# Fitting a nanobody to an avidin family protein

How does a binder settle onto a surface that is part greasy and part charged? This site, on an avidin family protein from an unclassified Nitrosospira, mixes methionines, valine and tyrosine with lysine and glutamate, across strands and loops. Covering nonpolar groups sheds water favorably, but any polar group buried alongside them needs a new partner.

Every structure and binding outcome here is computed; none is measured.

The target: MIVFCSAGVSASSIDPPMLGNAKRISGKWVGHYECFDGKTGVTLMLTGHKNGKVEGSFSFYPMSSSADMATGRFALVGFYYYDGSMILDSGAWIEKPEGHETISLRGKVNPEFDTFTGTVPECFNAEFSLEKMQRLHYDKTLD

The starting nanobody: EVQLVESGGGVVQPGGSLRLSCVASRILDEFLPMAWYRQTPGNQRDWLATIITERKKYYADSVKGRFTVSRDNAKNTVYLQMNSLRPEDTALYYCRDQESGYWGQGTLVTVSS

Predicted complex (target, then binder):
């Protein structure tokens, strides 16, 4: 079989994974992860783009009765892939509490774009689970 | 600047109920995580509950089933409904904006027979 021998190195054999349209990633994602110290609350504010780029912020806050009351926020940058996988790496600190380091998220977004689950490499692959907040209605106030 | 003002503290007998309020000057985001903490003399503040939405609430084990956090976005107010109060619930209660880390000034709850 003779394929273009000078073109035998096909771009398809070494192509990077396909990036997906990340526009539906945009919004607020809320959940937690558990590491050594118990449950930590997480809020992501994400903007997703047609080319698969994702950017935003990671906010964390206590959700356990531990002595650590630290809150913080750092930038996120990453990519959403056609197979539903998403990789978010930390960028610069926005509000850095003393003695804390940033983390990254590796996981999958479901086809409905309402859950993002995966692992935190910096925390021995501890699992995280986030849900996208949907802006359907105000909570009705009790008056 | 964000200002948080707690109110509704007081003296109540064991088994009683009390509702605390936290009024914020700038709750603009309906999904802003707000929390309640309490503190006894000589101890650090303890996390009690966090509310993000009426469908997304978290509680410390010590108060789960007895305390309920809620919010009224039209009034920029977060509430803590405390039922089945015990003497060990006696503390200064604080509201906190979990994103900024700002605290209110606290409201005192005393549970005594």
């Amino acid at each position: 079989m003779i394929v273009f021998c000078s073109a035998g190195v096909s771009a398809s054999s070494i192509d990077p994974p396909m990036l997906g349209n990340a526009k539906r990633i945009s919004g607020k994602w809320v959940g937690h992860y558990e590491c050594f110290d118990g449950k930590t609350g997480v809020t992501l504010m994400l903007t997703g783009h047609k080319n698969g780029k994702v950017e935003g912020s990671f906010s964390f806050y206590p959700m356990s009765s531990s002595a650590d009351m630290a809150t913080g926020r750092f930038a996120l940058v990453g990519f959403y892939y056609y197979d539903g996988s998403m990789i978010l790496d930390s960028g610069a600190w926005i509000e850095k509490p003393e003695g804390h380091e940033t983390i990254s998220l590796r996981g999958k977004v479901n086809p409905e774009f309402d859950t993002f689950t995966g692992t935190v490499p910096e925390c021995f692959n501890a699992e995280f689970s986030l849900e996208k907040m949907q802006r359907l209605h105000y909570d009705k106030t009790l008056d | 600047e964000v200002q948080l003002v707690e109110s509704g503290g007081g003296v109540v007998q064991p088994g009683g109920s009390l509702r605390l309020s936290c009024v914020a000057s700038r709750i603009l985001d309906e999904f802003l995580p707000m929390a309640w903490y309490r503190q006894t003399p000589g101890n650090q503040r303890d996390w009690l509950a966090t509310i993000i939405t009426e469908r997304k609430k978290y509680y410390a084990d010590s108060v789960k089933g007895r305390f309920t956090v809620s919010r009224d976005n039209a009034k920029n107010t977060v509430y803590l409904q405390m039922n089945s109060l015990r003497p060990e619930d006696t503390a200064l209660y604080y509201c906190r904006d979990q994103e900024s880390g700002y605290w209110g000034q606290g409201t005192l709850v005393t549970v005594s027979s």

Numbering is sequential along each chain, with no antibody scheme applied. Each step mutates the nanobody and is compared with the parent, the best design up to that point.

## F31→Y

The binder's F31, in CDR1, lies against the target's K28, M133 and R135, with a backbone hydrogen bond to K28. Does F31→Y improve binding?

No, predicted binding is worse, and the parent stays. The variant has no reliable placement, so we can only suspect that the added hydroxyl is hard to accommodate.

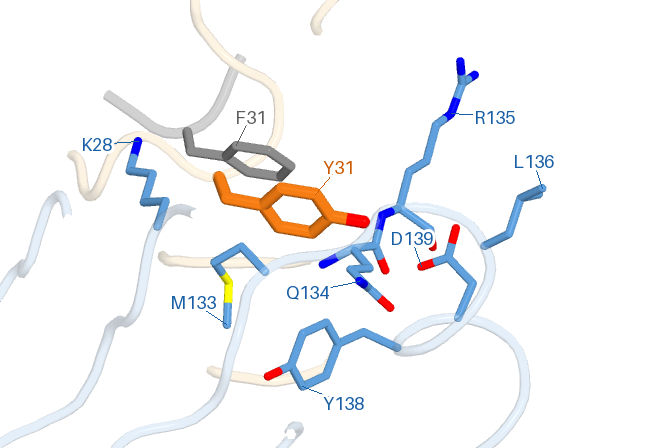
F31→Y near the target's K28, M133 and R135, with the old side chain gray, the new one orange and target residues blue. The close-ups each come from a single predicted structure, whose polar contacts are dashed; the text goes by what most predictions agree on, which may be fewer bonds.

## S100→T

In CDR3, S100 only grazes the target's T71 and E95. Does the S100→T variant hold on more tightly?

Seemingly not; its modelled grip stays similar, and the parent is kept. Threonine still brushes T71, and an extra methyl probably matters little at this fringe.

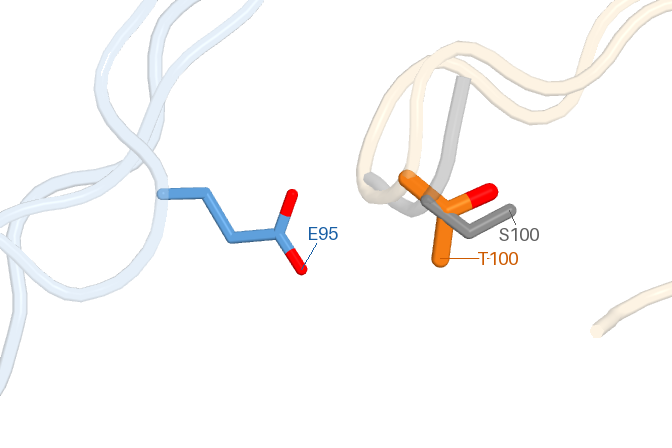
S100→T beside the target's E95.

## Q98→E

Q98, also in CDR3, rests against the target's Y61. How does Q98→E compare with the parent?

It is predicted to bind about as well, and is not adopted. Glutamate keeps the Y61 contact and hydrogen-bonds to the target's T71. The nanobody shifts, gaining hydrogen bonds through its T50 and D61 but losing its E30 salt bridge to the target's R135. Gains and losses may cancel.

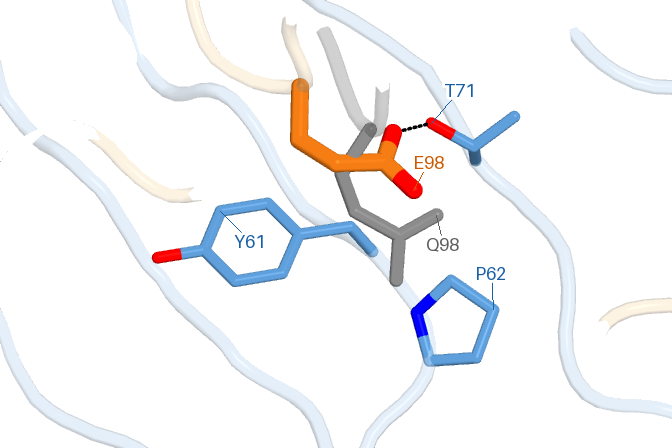
Q98→E with the target's Y61, P62 and T71.

## R96→N

CDR3's R96 hydrogen-bonds to the backbone of the target's M69. Does R96→N make a better binder?

No, a worse one by prediction, so arginine stays. The docking becomes uncertain; plausibly, asparagine is too short to reach that backbone.

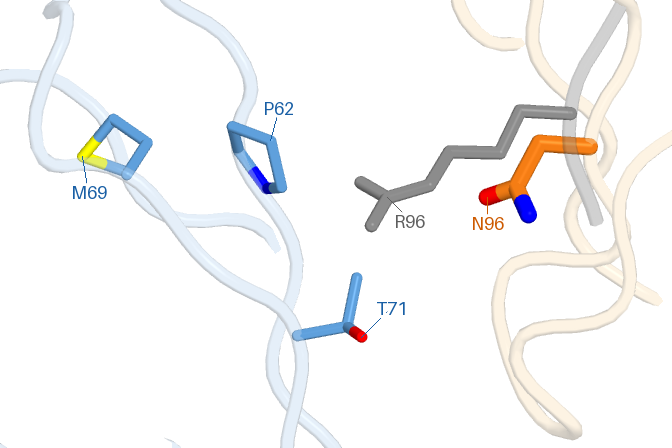
R96→N near the target's P62, M69 and T71.

## Q98→I

Return to Q98 and its contact with the target's Y61. Is binding with Q98→I tighter, looser or the same?

Far looser, as computed, with no dependable arrangement of the complex. The parent stands. Since glutamine and glutamate both serve, the position may prefer a flexible, polar-tipped side chain to a branched hydrocarbon.

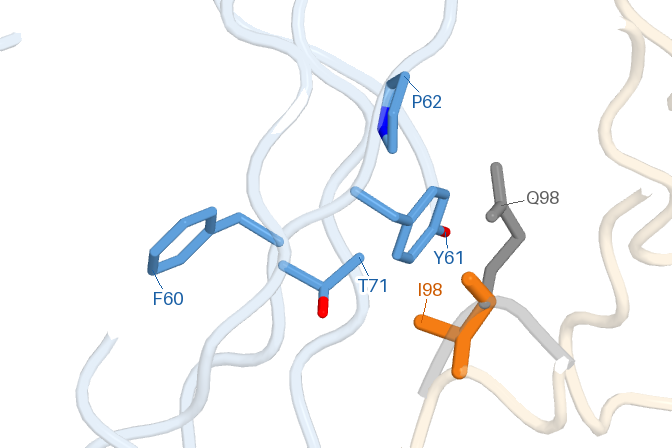
Q98→I near the target's Y61, P62 and T71.

## Y58→R

In CDR2, Y58 leans on the target's M63. Does Y58→R strengthen binding?

No, predicted binding falls sharply, and the mutation is dropped. No trustworthy binding geometry emerges, but a long, charged side chain may be a poor neighbor for this methionine.

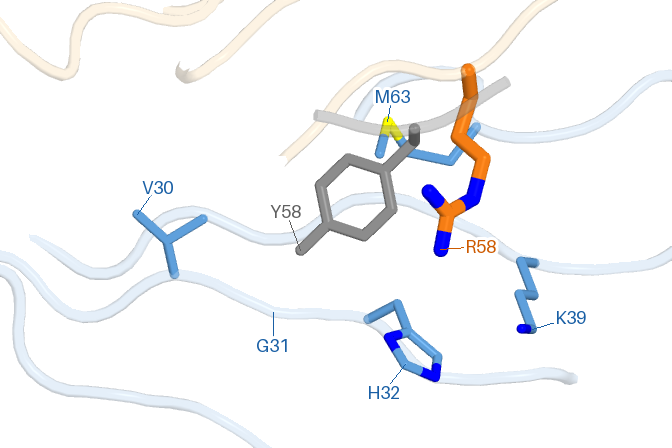
Y58→R with the target's H32, K39 and M63.

## K56→Y

CDR2's K56 forms a salt bridge with the target's E131 and touches its M133. Does the K56→Y variant grip more firmly?

Seemingly not; its predicted grip loosens, its placement is unclear, and the parent remains. Tyrosine gives up the charge and brings a rigid ring, and this step cannot say which matters.

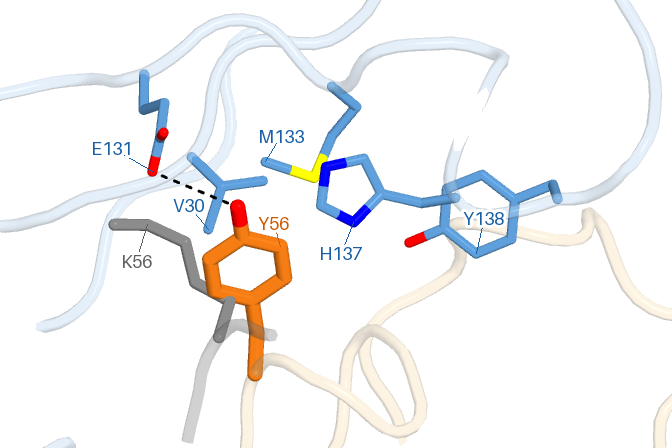
K56→Y near the target's V30, E131 and M133.

## Y58→N

Consider Y58 again, with its ring against the target's M63. How does Y58→N bind compared with the parent?

More tightly, by prediction, and it becomes the parent. Asparagine keeps the M63 contact and hydrogen-bonds to that residue's backbone. The binder's T50 now meets the target's Y61 and M63 and bonds to the P62 backbone, although the binder's E30 salt bridge and Y37 contact are lost. A short amide probably lets CDR2 nestle against this stretch of main chain.

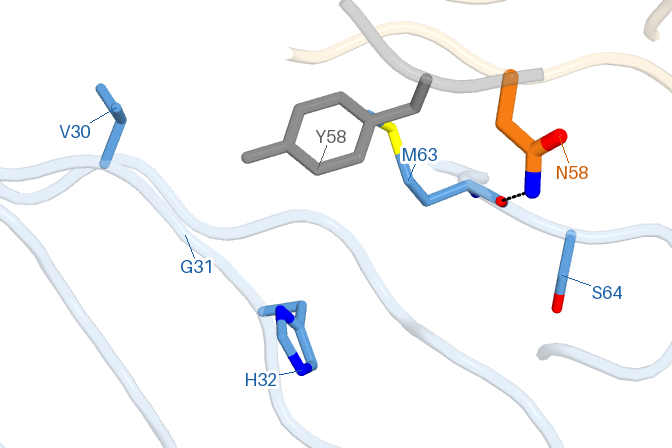
Y58→N with the target's H32, M63 and S64.

## L32→N

L32, in CDR1, makes only glancing contact with the target's K28. Does L32→N improve the binder?

Yes, it is predicted to, and it joins N58 in the parent. Yet asparagine has no lasting contact with the target. The nanobody repositions, bringing its Y37, W47 and I52 against the target's M69, S65 and M63, respectively, while other contacts lapse. The benefit may be indirect, through loop shape; the contacts do not settle it.

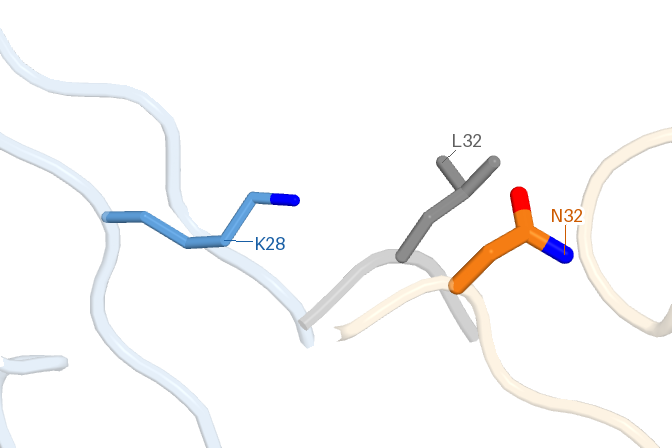
L32→N beside the target's K28.

## F31→R

In this parent, F31 sits against the target's K28 and M133. Is binding with F31→R tighter, looser or unchanged?

Much looser in the prediction, so phenylalanine stays. Arginine touches the target's M133 and Q134 and hydrogen-bonds to the Q134 backbone. However, it leaves K28, and the binder's E99 loses the target's Y61. These changes do not clearly explain so large a drop, but a new hydrogen bond is evidently no guarantee.

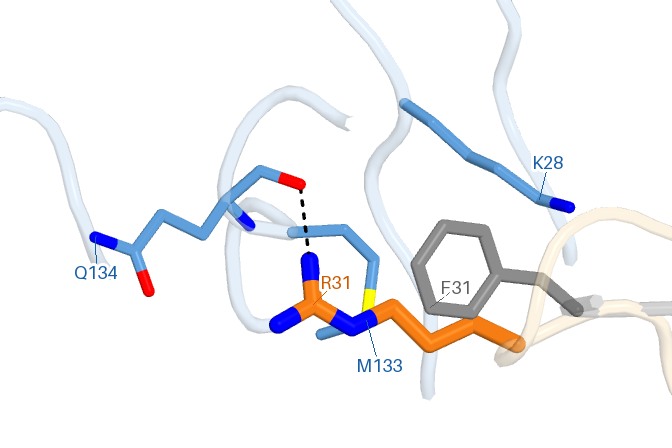
F31→R with the target's K28, M133 and Q134.

## I52→M

CDR2's I52 fits among the target's V30, Y61 and M63. Does I52→M increase binding?

No, computed binding is far worse, and the parent is retained. Methionine keeps only V30, and the nanobody shifts. Both side chains are nonpolar, so shape probably matters: compact, branched isoleucine fills this space in a way the flexible chain does not.

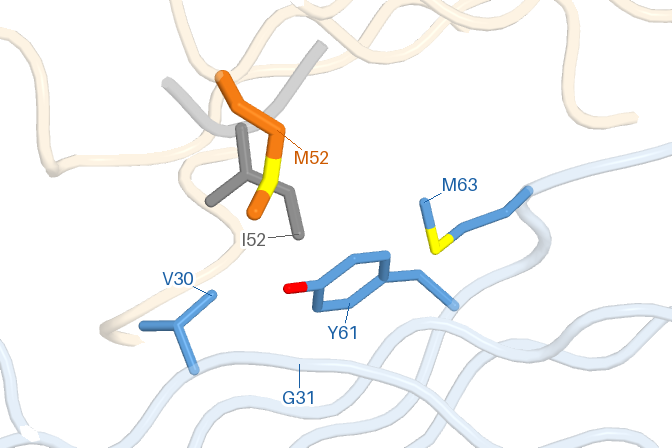
I52→M among the target's V30, Y61 and M63.

## S100→R

S100 now has no persistent contact with the target. Does the S100→R variant hold on more tightly?

Seemingly not; its modelled grip weakens, and serine stays. Arginine just brushes the target's R73, while the nanobody moves and its F31 leaves the target's K28. Like charges may repel here, a problem that serine and threonine avoid.

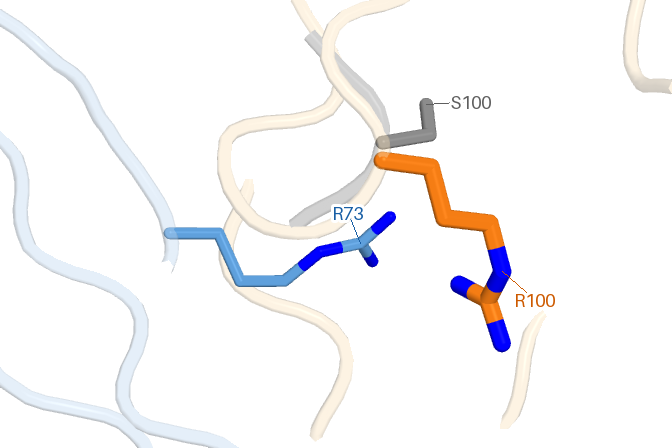
S100→R beside the target's R73, with the old binder laid onto the new pose.

## P33→G

P33, in CDR1, presses against the target's Y61. How does P33→G compare with the parent?

It is predicted to bind far more weakly, and is set aside. Glycine scarcely reaches Y61, and the complex rearranges. Removing the side chain takes away nonpolar surface and frees the backbone, and either could be costly.

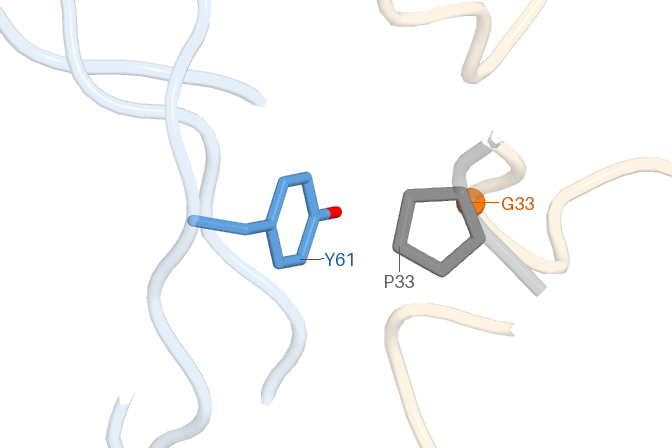
P33→G beside the target's Y61.

## F31→R + P33→A + K56→L

In CDR1, F31 contacts the target's K28 and M133, and P33 its Y61. In CDR2, K56 touches the target's V30 and forms a salt bridge with its E131. Does F31→R + P33→A + K56→L make a better binder?

Yes, by prediction, and all three enter the parent. R31 touches M133 and bonds to the target's Q134 backbone, A33 retains Y61, and L56 keeps V30 without the salt bridge. The target's K28 gains a hydrogen bond from the binder's N32 and a salt bridge from its E99, while the binder's R96 and W103 release the target's M69.

Alanine's methyl may supply what glycine lacked, and leucine suits a valine neighbor, but no single mutation can take the credit. Notice that F31→R alone was strongly unfavorable: its surroundings matter.

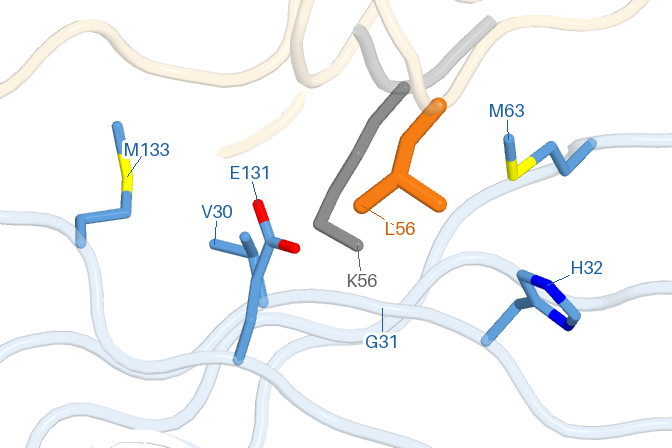
K56→L near the target's V30, E131 and M133.

## N58→W

The binder's N58 touches the target's M63 and hydrogen-bonds to its backbone. Is binding with N58→W tighter, looser or the same?

Far looser, as modelled, so asparagine stays. Tryptophan still touches M63 but loses the hydrogen bond. The nanobody shifts, separating its I52 from M63 and its R55 from the target's E131. With tyrosine and arginine also behind asparagine, this position seems to favor a small polar group.

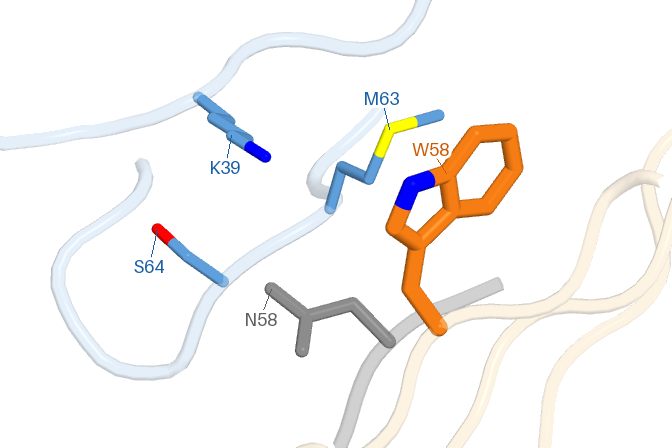
N58→W with the target's K39, M63 and S64.

## I52→F

I52 still contacts the target's V30, Y61 and M63. Does I52→F improve binding?

No, predicted binding goes down, and the parent holds. Phenylalanine keeps those neighbors and adds the target's G31, but the nanobody moves, and its T50 and N58 lose their hydrogen bonds to the target's backbone. The larger ring probably pushes CDR2 out of alignment.

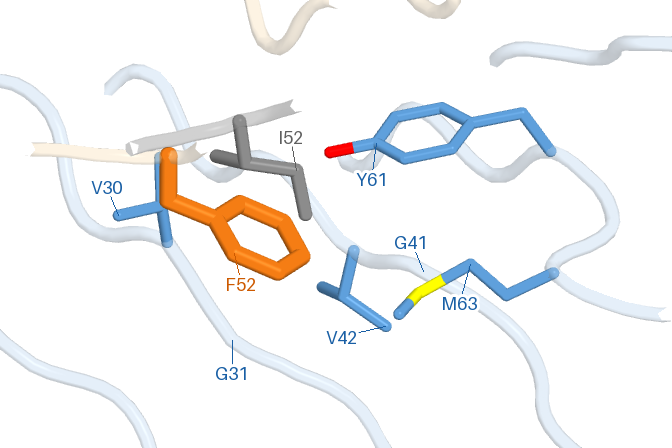
I52→F among the target's V30, G31, Y61 and M63.

## R31→F

The binder's R31 touches the target's M133 and bonds to its Q134 backbone. Does the R31→F variant grip more tightly?

Seemingly not; its predicted grip is similar, and R31 stays. Phenylalanine lies against M133 and Q134 without the hydrogen bond. Arginine therefore looks dispensable, suggesting that the triple mutation's gain came from A33, L56 or both.

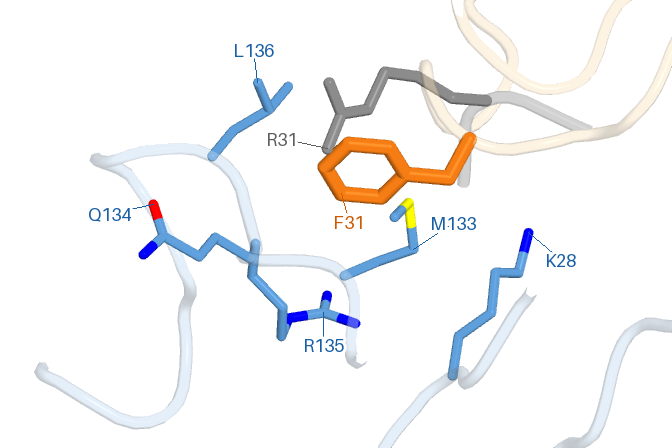
R31→F with the target's K28, M133 and Q134.

## The resulting design

The best design carries F31→R + L32→N + P33→A + K56→L + Y58→N. It is predicted to bind far better than the start, with a confidently modelled interface.

Its sequence: EVQLVESGGGVVQPGGSLRLSCVASRILDERNAMAWYRQTPGNQRDWLATIITERLKNYADSVKGRFTVSRDNAKNTVYLQMNSLRPEDTALYYCRDQESGYWGQGTLVTVSS

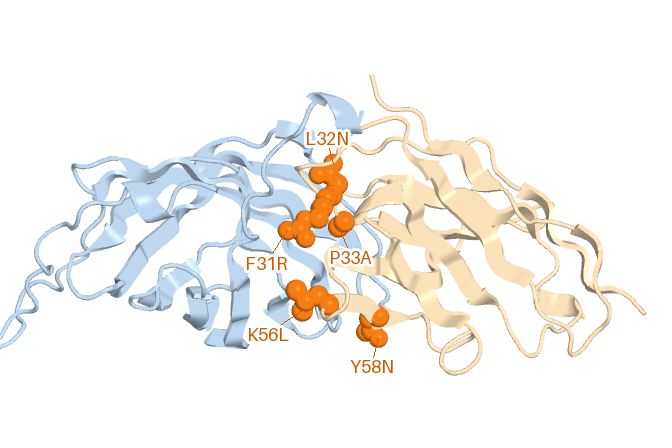
The whole final complex, with the target pale blue, the binder pale orange and side chains that differ from the start as orange spheres.

## What does this target want?

The predictions favor a close fit around the target's V30 and its Y61 to S64 stretch. On the binder, that means branched isoleucine at 52 and a short amide at 58, which joins T50 in hydrogen-bonding to the target's backbone. Framework W47 covers the target's P62, M63, S64 and M69. Alanine or proline at 33 and glutamine at 98 meet Y61, with glutamate tolerated at 98 in the starting design. Leucine at 56 lies against V30, though it was tested only alongside other mutations.

Polar partners surround this core: the binder's N32 and E99 engage the target's K28, and its R55 pairs with E131. Position 31 sits against the target's M133 and accepts phenylalanine, or arginine once A33 and L56 are present.

The predictions disfavor methionine or phenylalanine at 52, bulky side chains at 58, glycine at 33 and arginine at 100. In the starting design, they also disfavor tyrosine at 31 or 56, asparagine at 96 and isoleucine at 98. Overall, they favor modest side chains that cover the nonpolar patch while keeping the target's backbone within hydrogen-bonding reach.